Biochemist: The target is a type II toxin-antitoxin system PemK/MazF family toxin from Actinomycetota.

Target sequence: MVTTPRRGEVWWGELPDVGRRPFLVMTRDAAIPVLNAVLAAPITRTVRMIPTELRLGPEDGMPTECAASFDNLRVVPKTHLVRRECILGPARLVEACEVMRIAVDC

Starting binder: NEKELRKQIDKVMDEVAAIVEEVEAGADKEETLAKAKQAERRAKSLAKQVEGSDKEQLEWILARLEGLKRELQ

Predicted structure:
Amino acid sequence: MVTTPRRGEVWWGELPDVGRRPFLVMTRDAAIPVLNAVLAAPITRTVRMIPTELRLGPEDGMPTECAASFDNLRVVPKTHLVRRECILGPARLVEACEVMRIAVDC
Amino acid sequence: NEKELRKQIDKVMDEVAAIVEEVEAGADKEETLAKAKQAERRAKSLAKQVEGSDKEQLEWILARLEGLKRELQ
Repeated sequence: MVTTPRRGEVWWGELPDVGRRPFLVMTRDAAIPVLNAVLAAPITRTVRMIPTELRLGPEDGMPTECAASFDNLRVVPKTHLVRRECILGPARLVEACEVMRIAVDC
Repeated sequence: NEKELRKQIDKVMDEVAAIVEEVEAGADKEETLAKAKQAERRAKSLAKQVEGSDKEQLEWILARLEGLKRELQ
């Protein structure tokens, strides 16, 4: 059964310029059903300790320490998101919003 | 052959997802640990056969399996 990604979920996906990796979905839930693609932050195991990364780990449901990069936000087609890895808790999603605000200078 | 290797990676992802569910359900630790070790062997073998993002995905899988093994030991 195919499920639609929701805001705050981490999904495995693939893009040509970043490869196969987890993506943290940030698009507001109300828009996702009517869009072909979502705004998402790619996640890497390389943690750079910069304010535009959200550090994630096993406490969030991720396999290992990693970071979502809001400097590298991508528009990801919904059909390219194939398997949900975890769901961030509400407090972590507030942190993600703050990191995103810094990355886009709002 | 690359398409076949990706299918095998996807099967390992399915195996790992099932192991996570067993750990959460409180399944037998010895039996579940054996499953995690089997998945680890498959992931390591596949990692020798692929490059790029497929290899990186297997490194994520191996990291998950290492954490599961620690929990089960």

Structural biologist: Every structure and outcome here comes from prediction, and none has been measured.

Biochemist: The first trial combines M13Y in the binder's helix 1 with W60E and R64L in helix 3. How does it compare with the starting design, our reference?

Structural biologist: The modelled interface deteriorates sharply, with no reliable placement of the binder. In the reference, M13 lies against target W12 and R83, and R64 forms a salt bridge with target E85. W60 nestles among target W12, P22, I43 to R45, M62 to T64 and C66. Glutamate seems ill suited to that largely nonpolar pocket, but the substitutions cannot be judged separately.

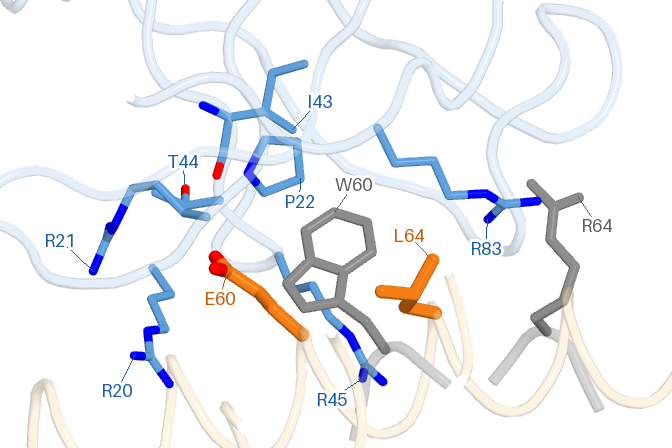
W60E and R64L near target P22, I43, T44 and R45, with old side chains gray, new ones orange and target residues blue. Only one of the repeated predictions is pictured each time, with dashes for its possible hydrogen bonds; a bond that most other predictions lack is treated as absent in the text.

Biochemist: What about A63F, in helix 3?

Structural biologist: It underperforms in silico. Alanine touches target T64, while phenylalanine also reaches R45 and P63. The added contact brings no benefit, perhaps because this loop surface accommodates a small side chain more easily.

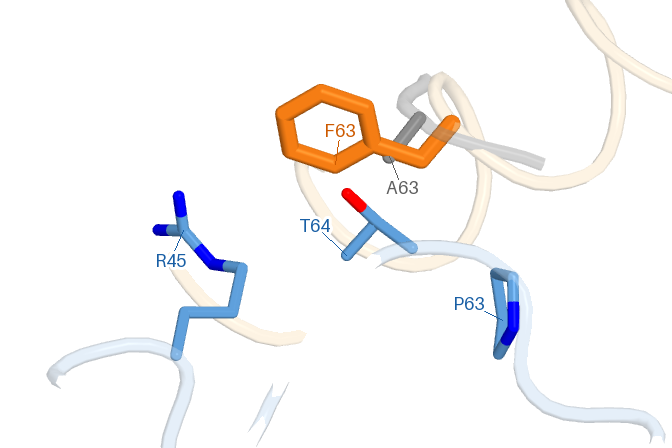
A63F with target R45, P63 and T64.

Biochemist: And Q57P, E59V and R64N together, all in helix 3?

Structural biologist: They underperform badly in silico. Position 57 stays against target W12 but loses its hydrogen bond to R20. V59 touches target R45 without the former salt bridge. N64 still meets target P63 but gives up the hydrogen bond to G61's backbone and the salt bridge to E85. Proline may also distort the helix, so several causes are possible.

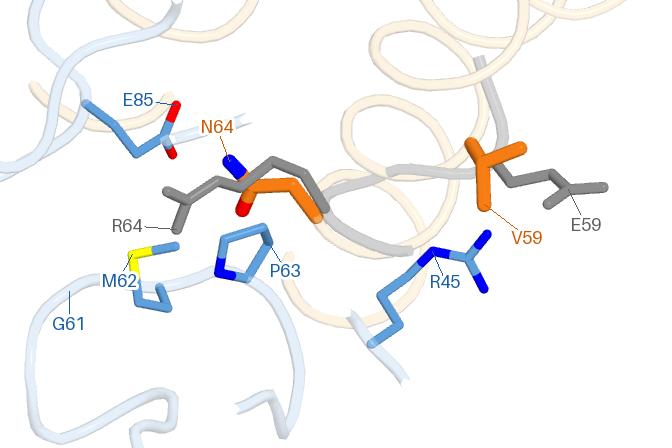
R64N and E59V with target R45, G61, P63 and E85.

Biochemist: How does Q57E fare alone?

Structural biologist: The modelled interface deteriorates severely, and the binder's position becomes uncertain. Glutamine rests on target W12 and hydrogen-bonds to R20. An acid might be expected to suit that arginine, so the contacts do not explain the result in this sequence.

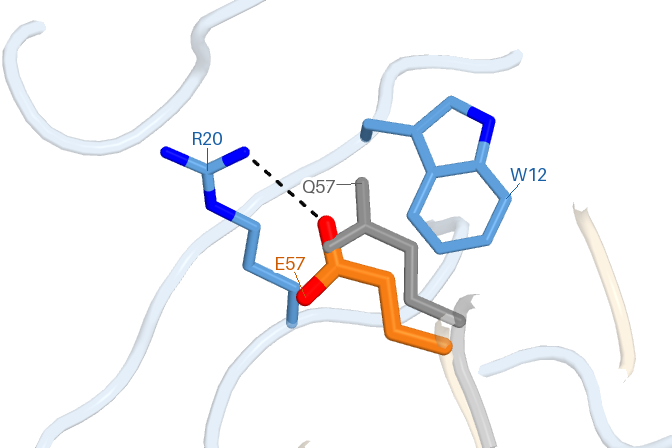
Q57E with target W12 and R20.

Biochemist: Next comes D14M in helix 1, with S53H and D54K in helix 3.

Structural biologist: That variant falls far behind in silico, with no dependable complex. Binder D14 and D54 originally form salt bridges with target R83 and R20 respectively, and S53 sits against G19 and R20. Removing acids and adding lysine beside arginines could be costly, though no single substitution is isolated.

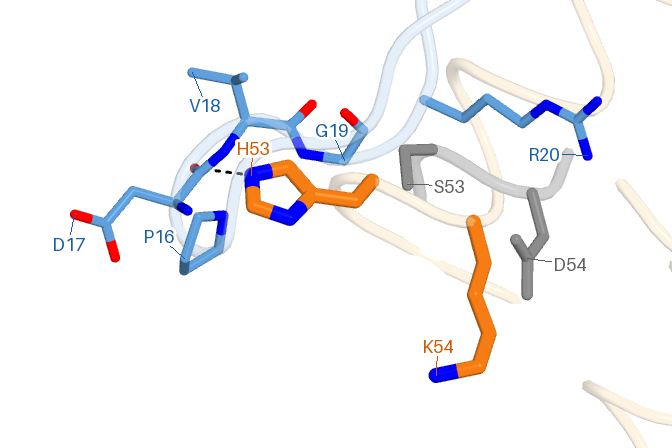
S53H and D54K with target V18, G19 and R20.

Biochemist: What does Q57M do?

Structural biologist: It greatly underperforms in silico and yields no trustworthy arrangement. Methionine could in principle cover target W12, but it cannot reproduce glutamine's hydrogen bond to R20. Nonpolar contact alone appears insufficient here.

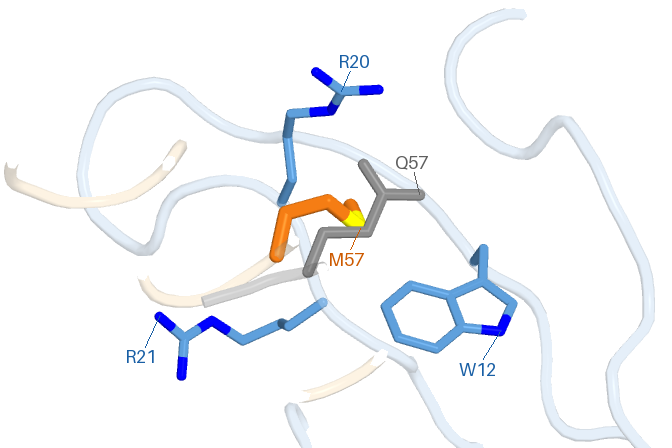
Q57M with target W12, R20 and R21.

Biochemist: And R64V?

Structural biologist: Again the modelled interface deteriorates steeply, leaving the docking unresolved. Arginine lies along target P63 while its charged tip engages E85 and the backbone of G61. Valine lacks both the reach and the hydrogen-bond donors, which probably explains the loss.

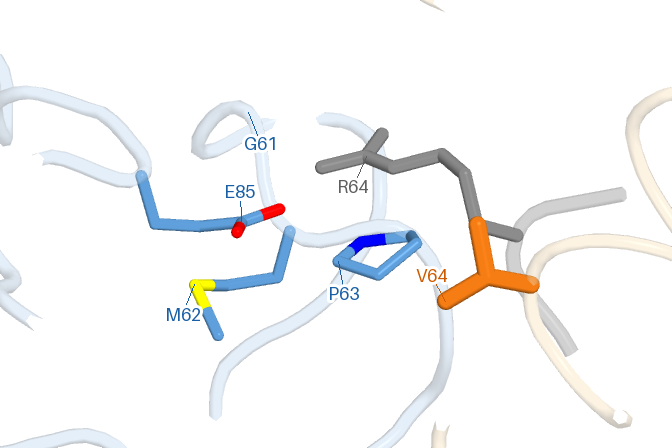
R64V with target G61, M62, P63 and E85.

Biochemist: What happens with E56N, in helix 3?

Structural biologist: The modelled interface holds about level. A salt bridge with target R21 gives way to a hydrogen bond with target R45, and the new partner may compensate for the old. The reference stays as it is.

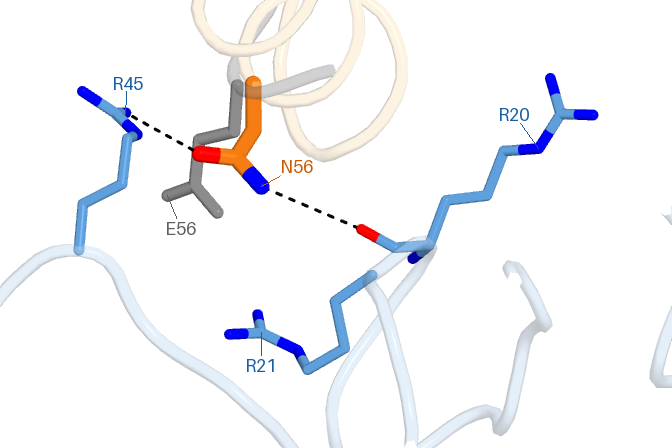
E56N with target R20, R21 and R45.

Biochemist: In helix 1, how about M13R?

Structural biologist: It underperforms by a wide margin in silico, without a credible binding position. Methionine offers a nonpolar surface to target W12 and R83. Arginine would bring positive charge close to R83, a plausible source of repulsion.

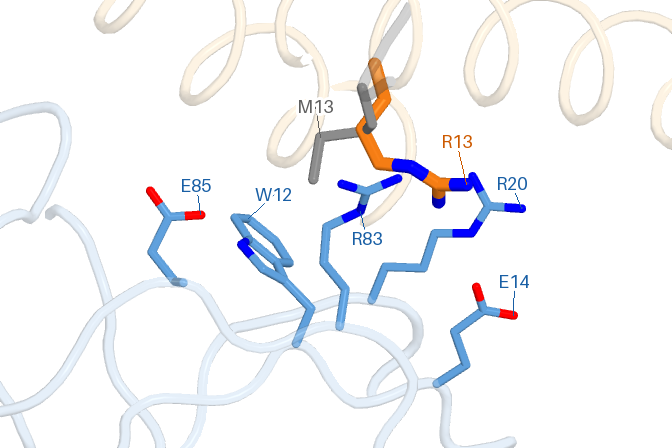
M13R with target W12, R20 and R83.

Biochemist: And M13T at the same position?

Structural biologist: The modelled interface deteriorates heavily here too, and the binder finds no definite seat. Threonine is uncharged, so repulsion cannot be the whole story. Short and polar, it probably cannot cover target W12 and R83 as methionine does.

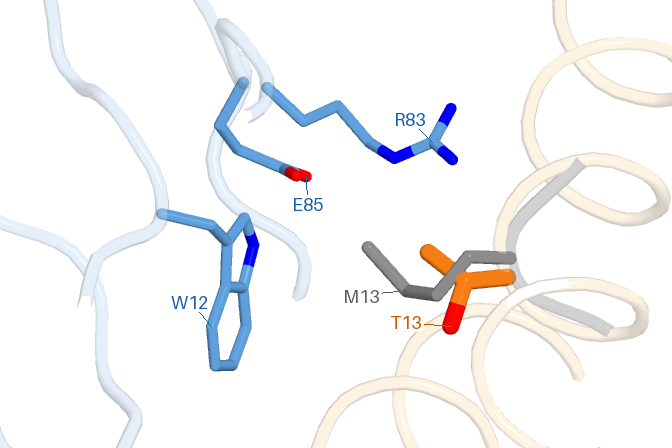
M13T, laid onto the earlier design's pose, with target W12, R83 and E85.

Biochemist: What is the outcome for Q57R?

Structural biologist: It underperforms in silico, and the binder shifts. R57 keeps touching target W12 and pairs with E85, but abandons R20 and approaches the like charge of R83. Binder D10 switches from target R20 to R83, and binder R6 loses its salt bridge to target E14. Binder M13 now reaches target P63 and S53 hydrogen-bonds to target E14, apparently without making up the difference.

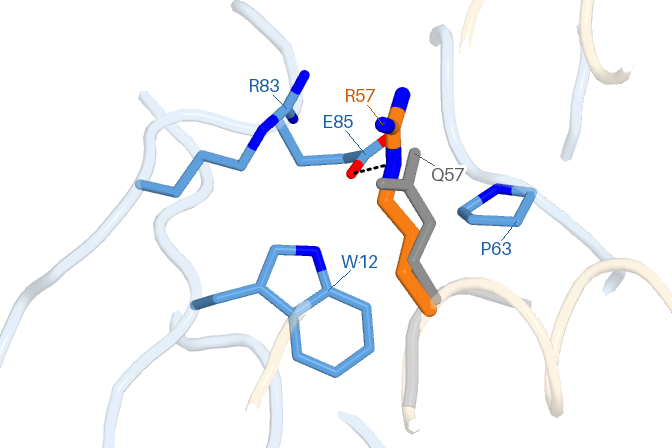
Q57R, with the old binder laid onto the new pose, beside target W12, P63, R83 and E85.

Biochemist: How does R64E compare?

Structural biologist: The modelled interface deteriorates drastically, with no convincing placement. Glutamate would face target E85 with the same charge and cannot donate a hydrogen bond to G61's backbone. Together with the valine result, this suggests that arginine's polar contacts matter.

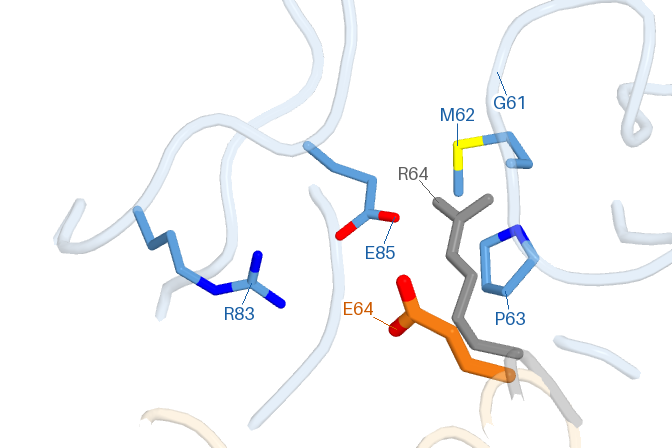
R64E with target G61, P63 and E85.

Biochemist: The next trial makes R6K, K7R and D14N, all in helix 1.

Structural biologist: The combination underperforms in silico. K6 preserves arginine's salt bridge to target E14 and its contact with R20, while position 7 has no steady partner before or after. Binder N14 turns a salt bridge with target R83 into a hydrogen bond. That is the most visible change, but it is not proven to be the cause.

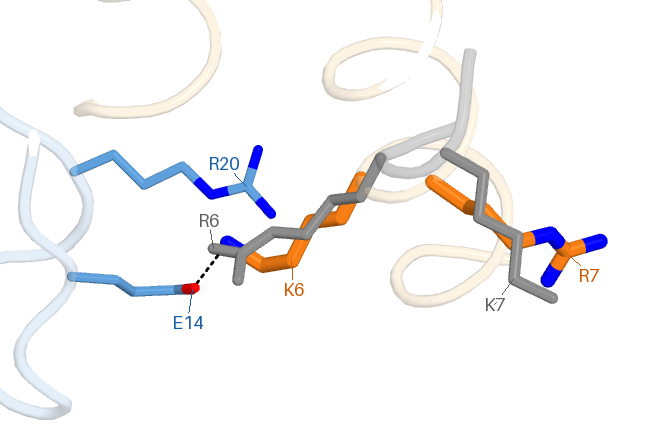
R6K and K7R with target E14 and R20.

Biochemist: What about R6Q, D14E and W60K?

Structural biologist: They greatly underperform in silico, and no reliable complex emerges. Binder position 14 stays acidic, but position 6 loses the charge that pairs with target E14. Lysine at 60 cannot match tryptophan's broad ring in the pocket around target P22 and I43. Either loss could contribute.

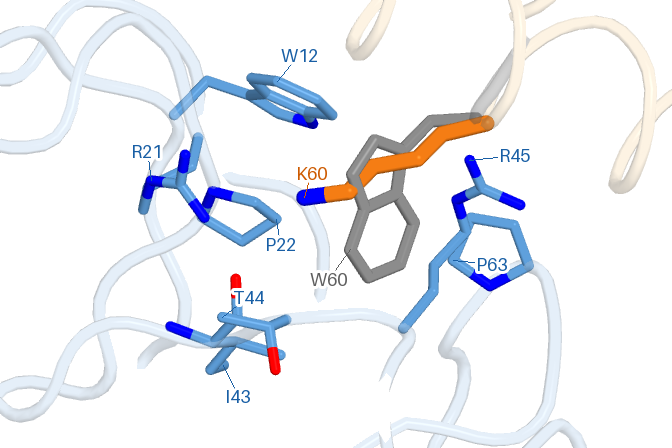
W60K, laid onto the earlier design's pose, with target W12, P22, I43 and P63.

Biochemist: And R6Q by itself?

Structural biologist: The modelled interface deteriorates sharply, leaving the binder's placement in doubt. This reference seems to depend on R6's salt bridge with target E14, despite the like charge of target R20 nearby. It also means the previous result cannot be pinned on W60K.

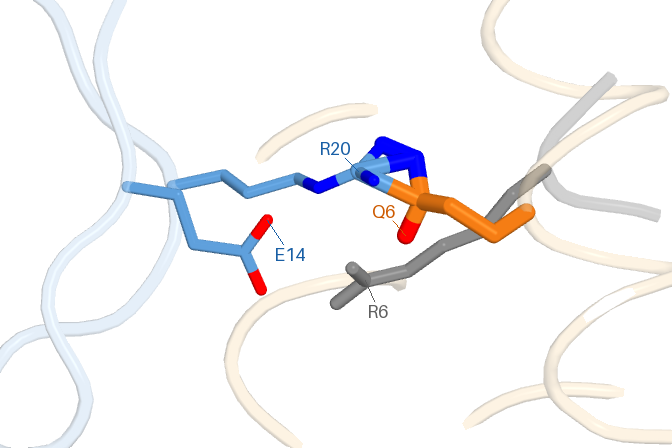
R6Q with target E14 and R20.

Biochemist: What does E56D give?

Structural biologist: The modelled interface improves, and this becomes the reference. The shorter acid forms its salt bridge with target R45 instead of R21. Asparagine also reaches R45 but brings no gain, which suggests that short reach and negative charge help together.

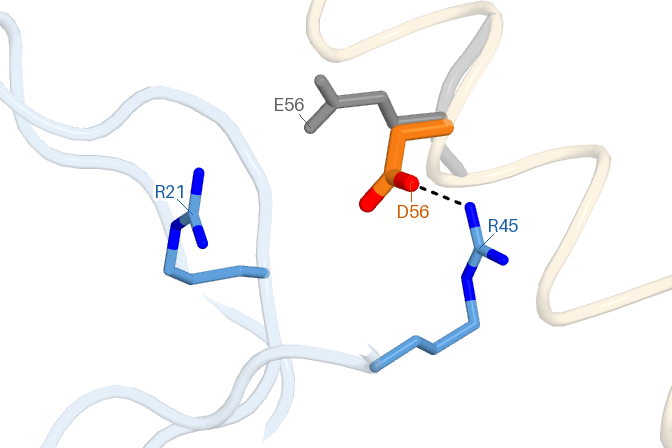
E56D with target R21 and R45.

Biochemist: On that background, how do M13F, Q57E and E59L fare?

Structural biologist: They outperform the reference in silico, and all are carried forward. F13 lies against target W12, R20 and V82, where methionine met W12 and R83. E57 keeps its contact with W12 and turns the hydrogen bond with R20 into a salt bridge. L59 rests against target R45, which E59 only grazes once D56 is present.

Elsewhere, binder A17 meets target R83 and D56 adds a salt bridge to R21. Binder S53 leaves target G19, and the salt bridges from binder R6 and D14 disappear. No substitution can take sole credit, but Q57E was strongly unfavorable alone, so its effect evidently depends on the surrounding sequence.

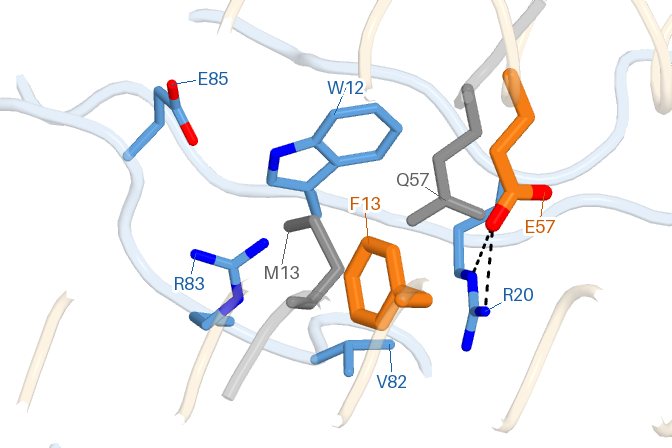
M13F and Q57E with target W12, R20 and V82.

Biochemist: What about A17G, in the binder's helix 1?

Structural biologist: The modelled interface improves, making this the reference. Glycine only brushes target R83, which alanine rested against, while binder F13 gains contact with R83 and a backbone hydrogen bond to it. Glycine usually costs helix stability, but removing the methyl group may let the arginine settle closer to F13.

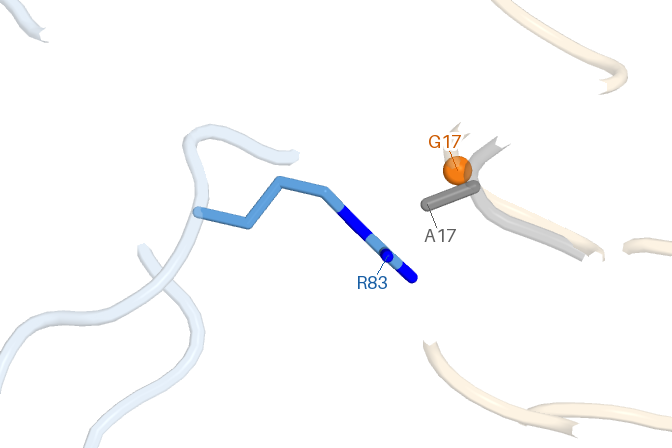
A17G with target R83.

Biochemist: And G17D?

Structural biologist: It underperforms severely in silico, so glycine stays. Aspartate forms a salt bridge with target R83, but binder F13 loses both V82 and R83, including the backbone hydrogen bond. New contacts from binder S53 to target V18, E57 to R20's backbone and R64 to W12 do not rescue it. A side chain here seems to draw R83 away from F13.

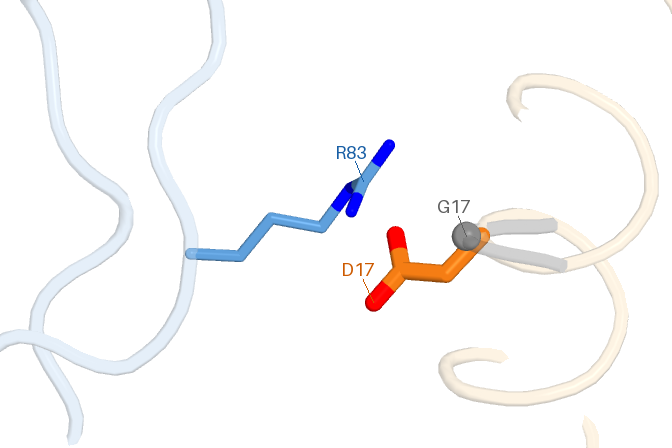
G17D with target R83.

Biochemist: Which design is best overall?

Structural biologist: The one carrying M13F, A17G, E56D, Q57E and E59L. It far outperforms the starting design in silico, and its interface is predicted with confidence.

Final binder: NEKELRKQIDKVFDEVGAIVEEVEAGADKEETLAKAKQAERRAKSLAKQVEGSDKDELLWILARLEGLKRELQ

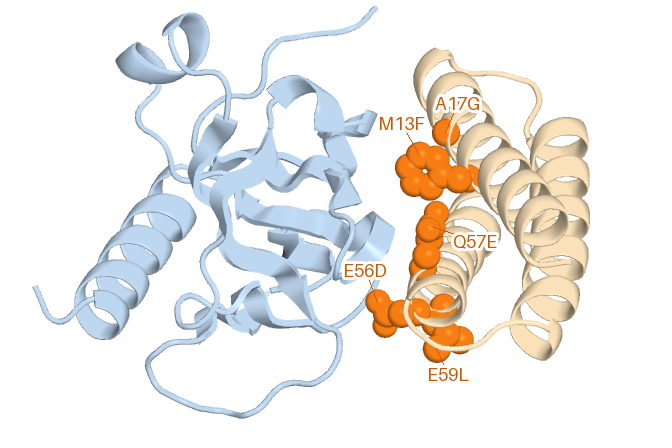
The whole final complex, with the target pale blue, the binder pale orange and side chains that differ from the start as orange spheres.

Biochemist: So what does this target want from a binder?

Structural biologist: The predictions favor a nonpolar center bordered by complementary charges. Binder W60 fills the pocket around target W12, P22, I43 and P63, although it is never changed alone. Position 13 appears to need a large nonpolar side chain, with phenylalanine covering target W12, R20, V82 and R83, and glycine at 17 leaving room beside it.

Around that center, the favored design offers acids to the target's arginines: D56 to R21 and R45, and D10 and E57 to R20. E57 is supported only alongside F13, D56 and L59, whose leucine lies against target R45. Binder R64 supplies a long, positive side chain for target E85 and the backbone of G61. Binder R6 is worth keeping given the glutamine result, though its salt bridge is absent from the final model.

The predictions argue against phenylalanine at binder position 63, arginine or threonine at 13, methionine or arginine at 57, valine or glutamate at 64, and aspartate at 17. A new salt bridge can leave the modelled interface poorer when neighboring contacts are lost in exchange.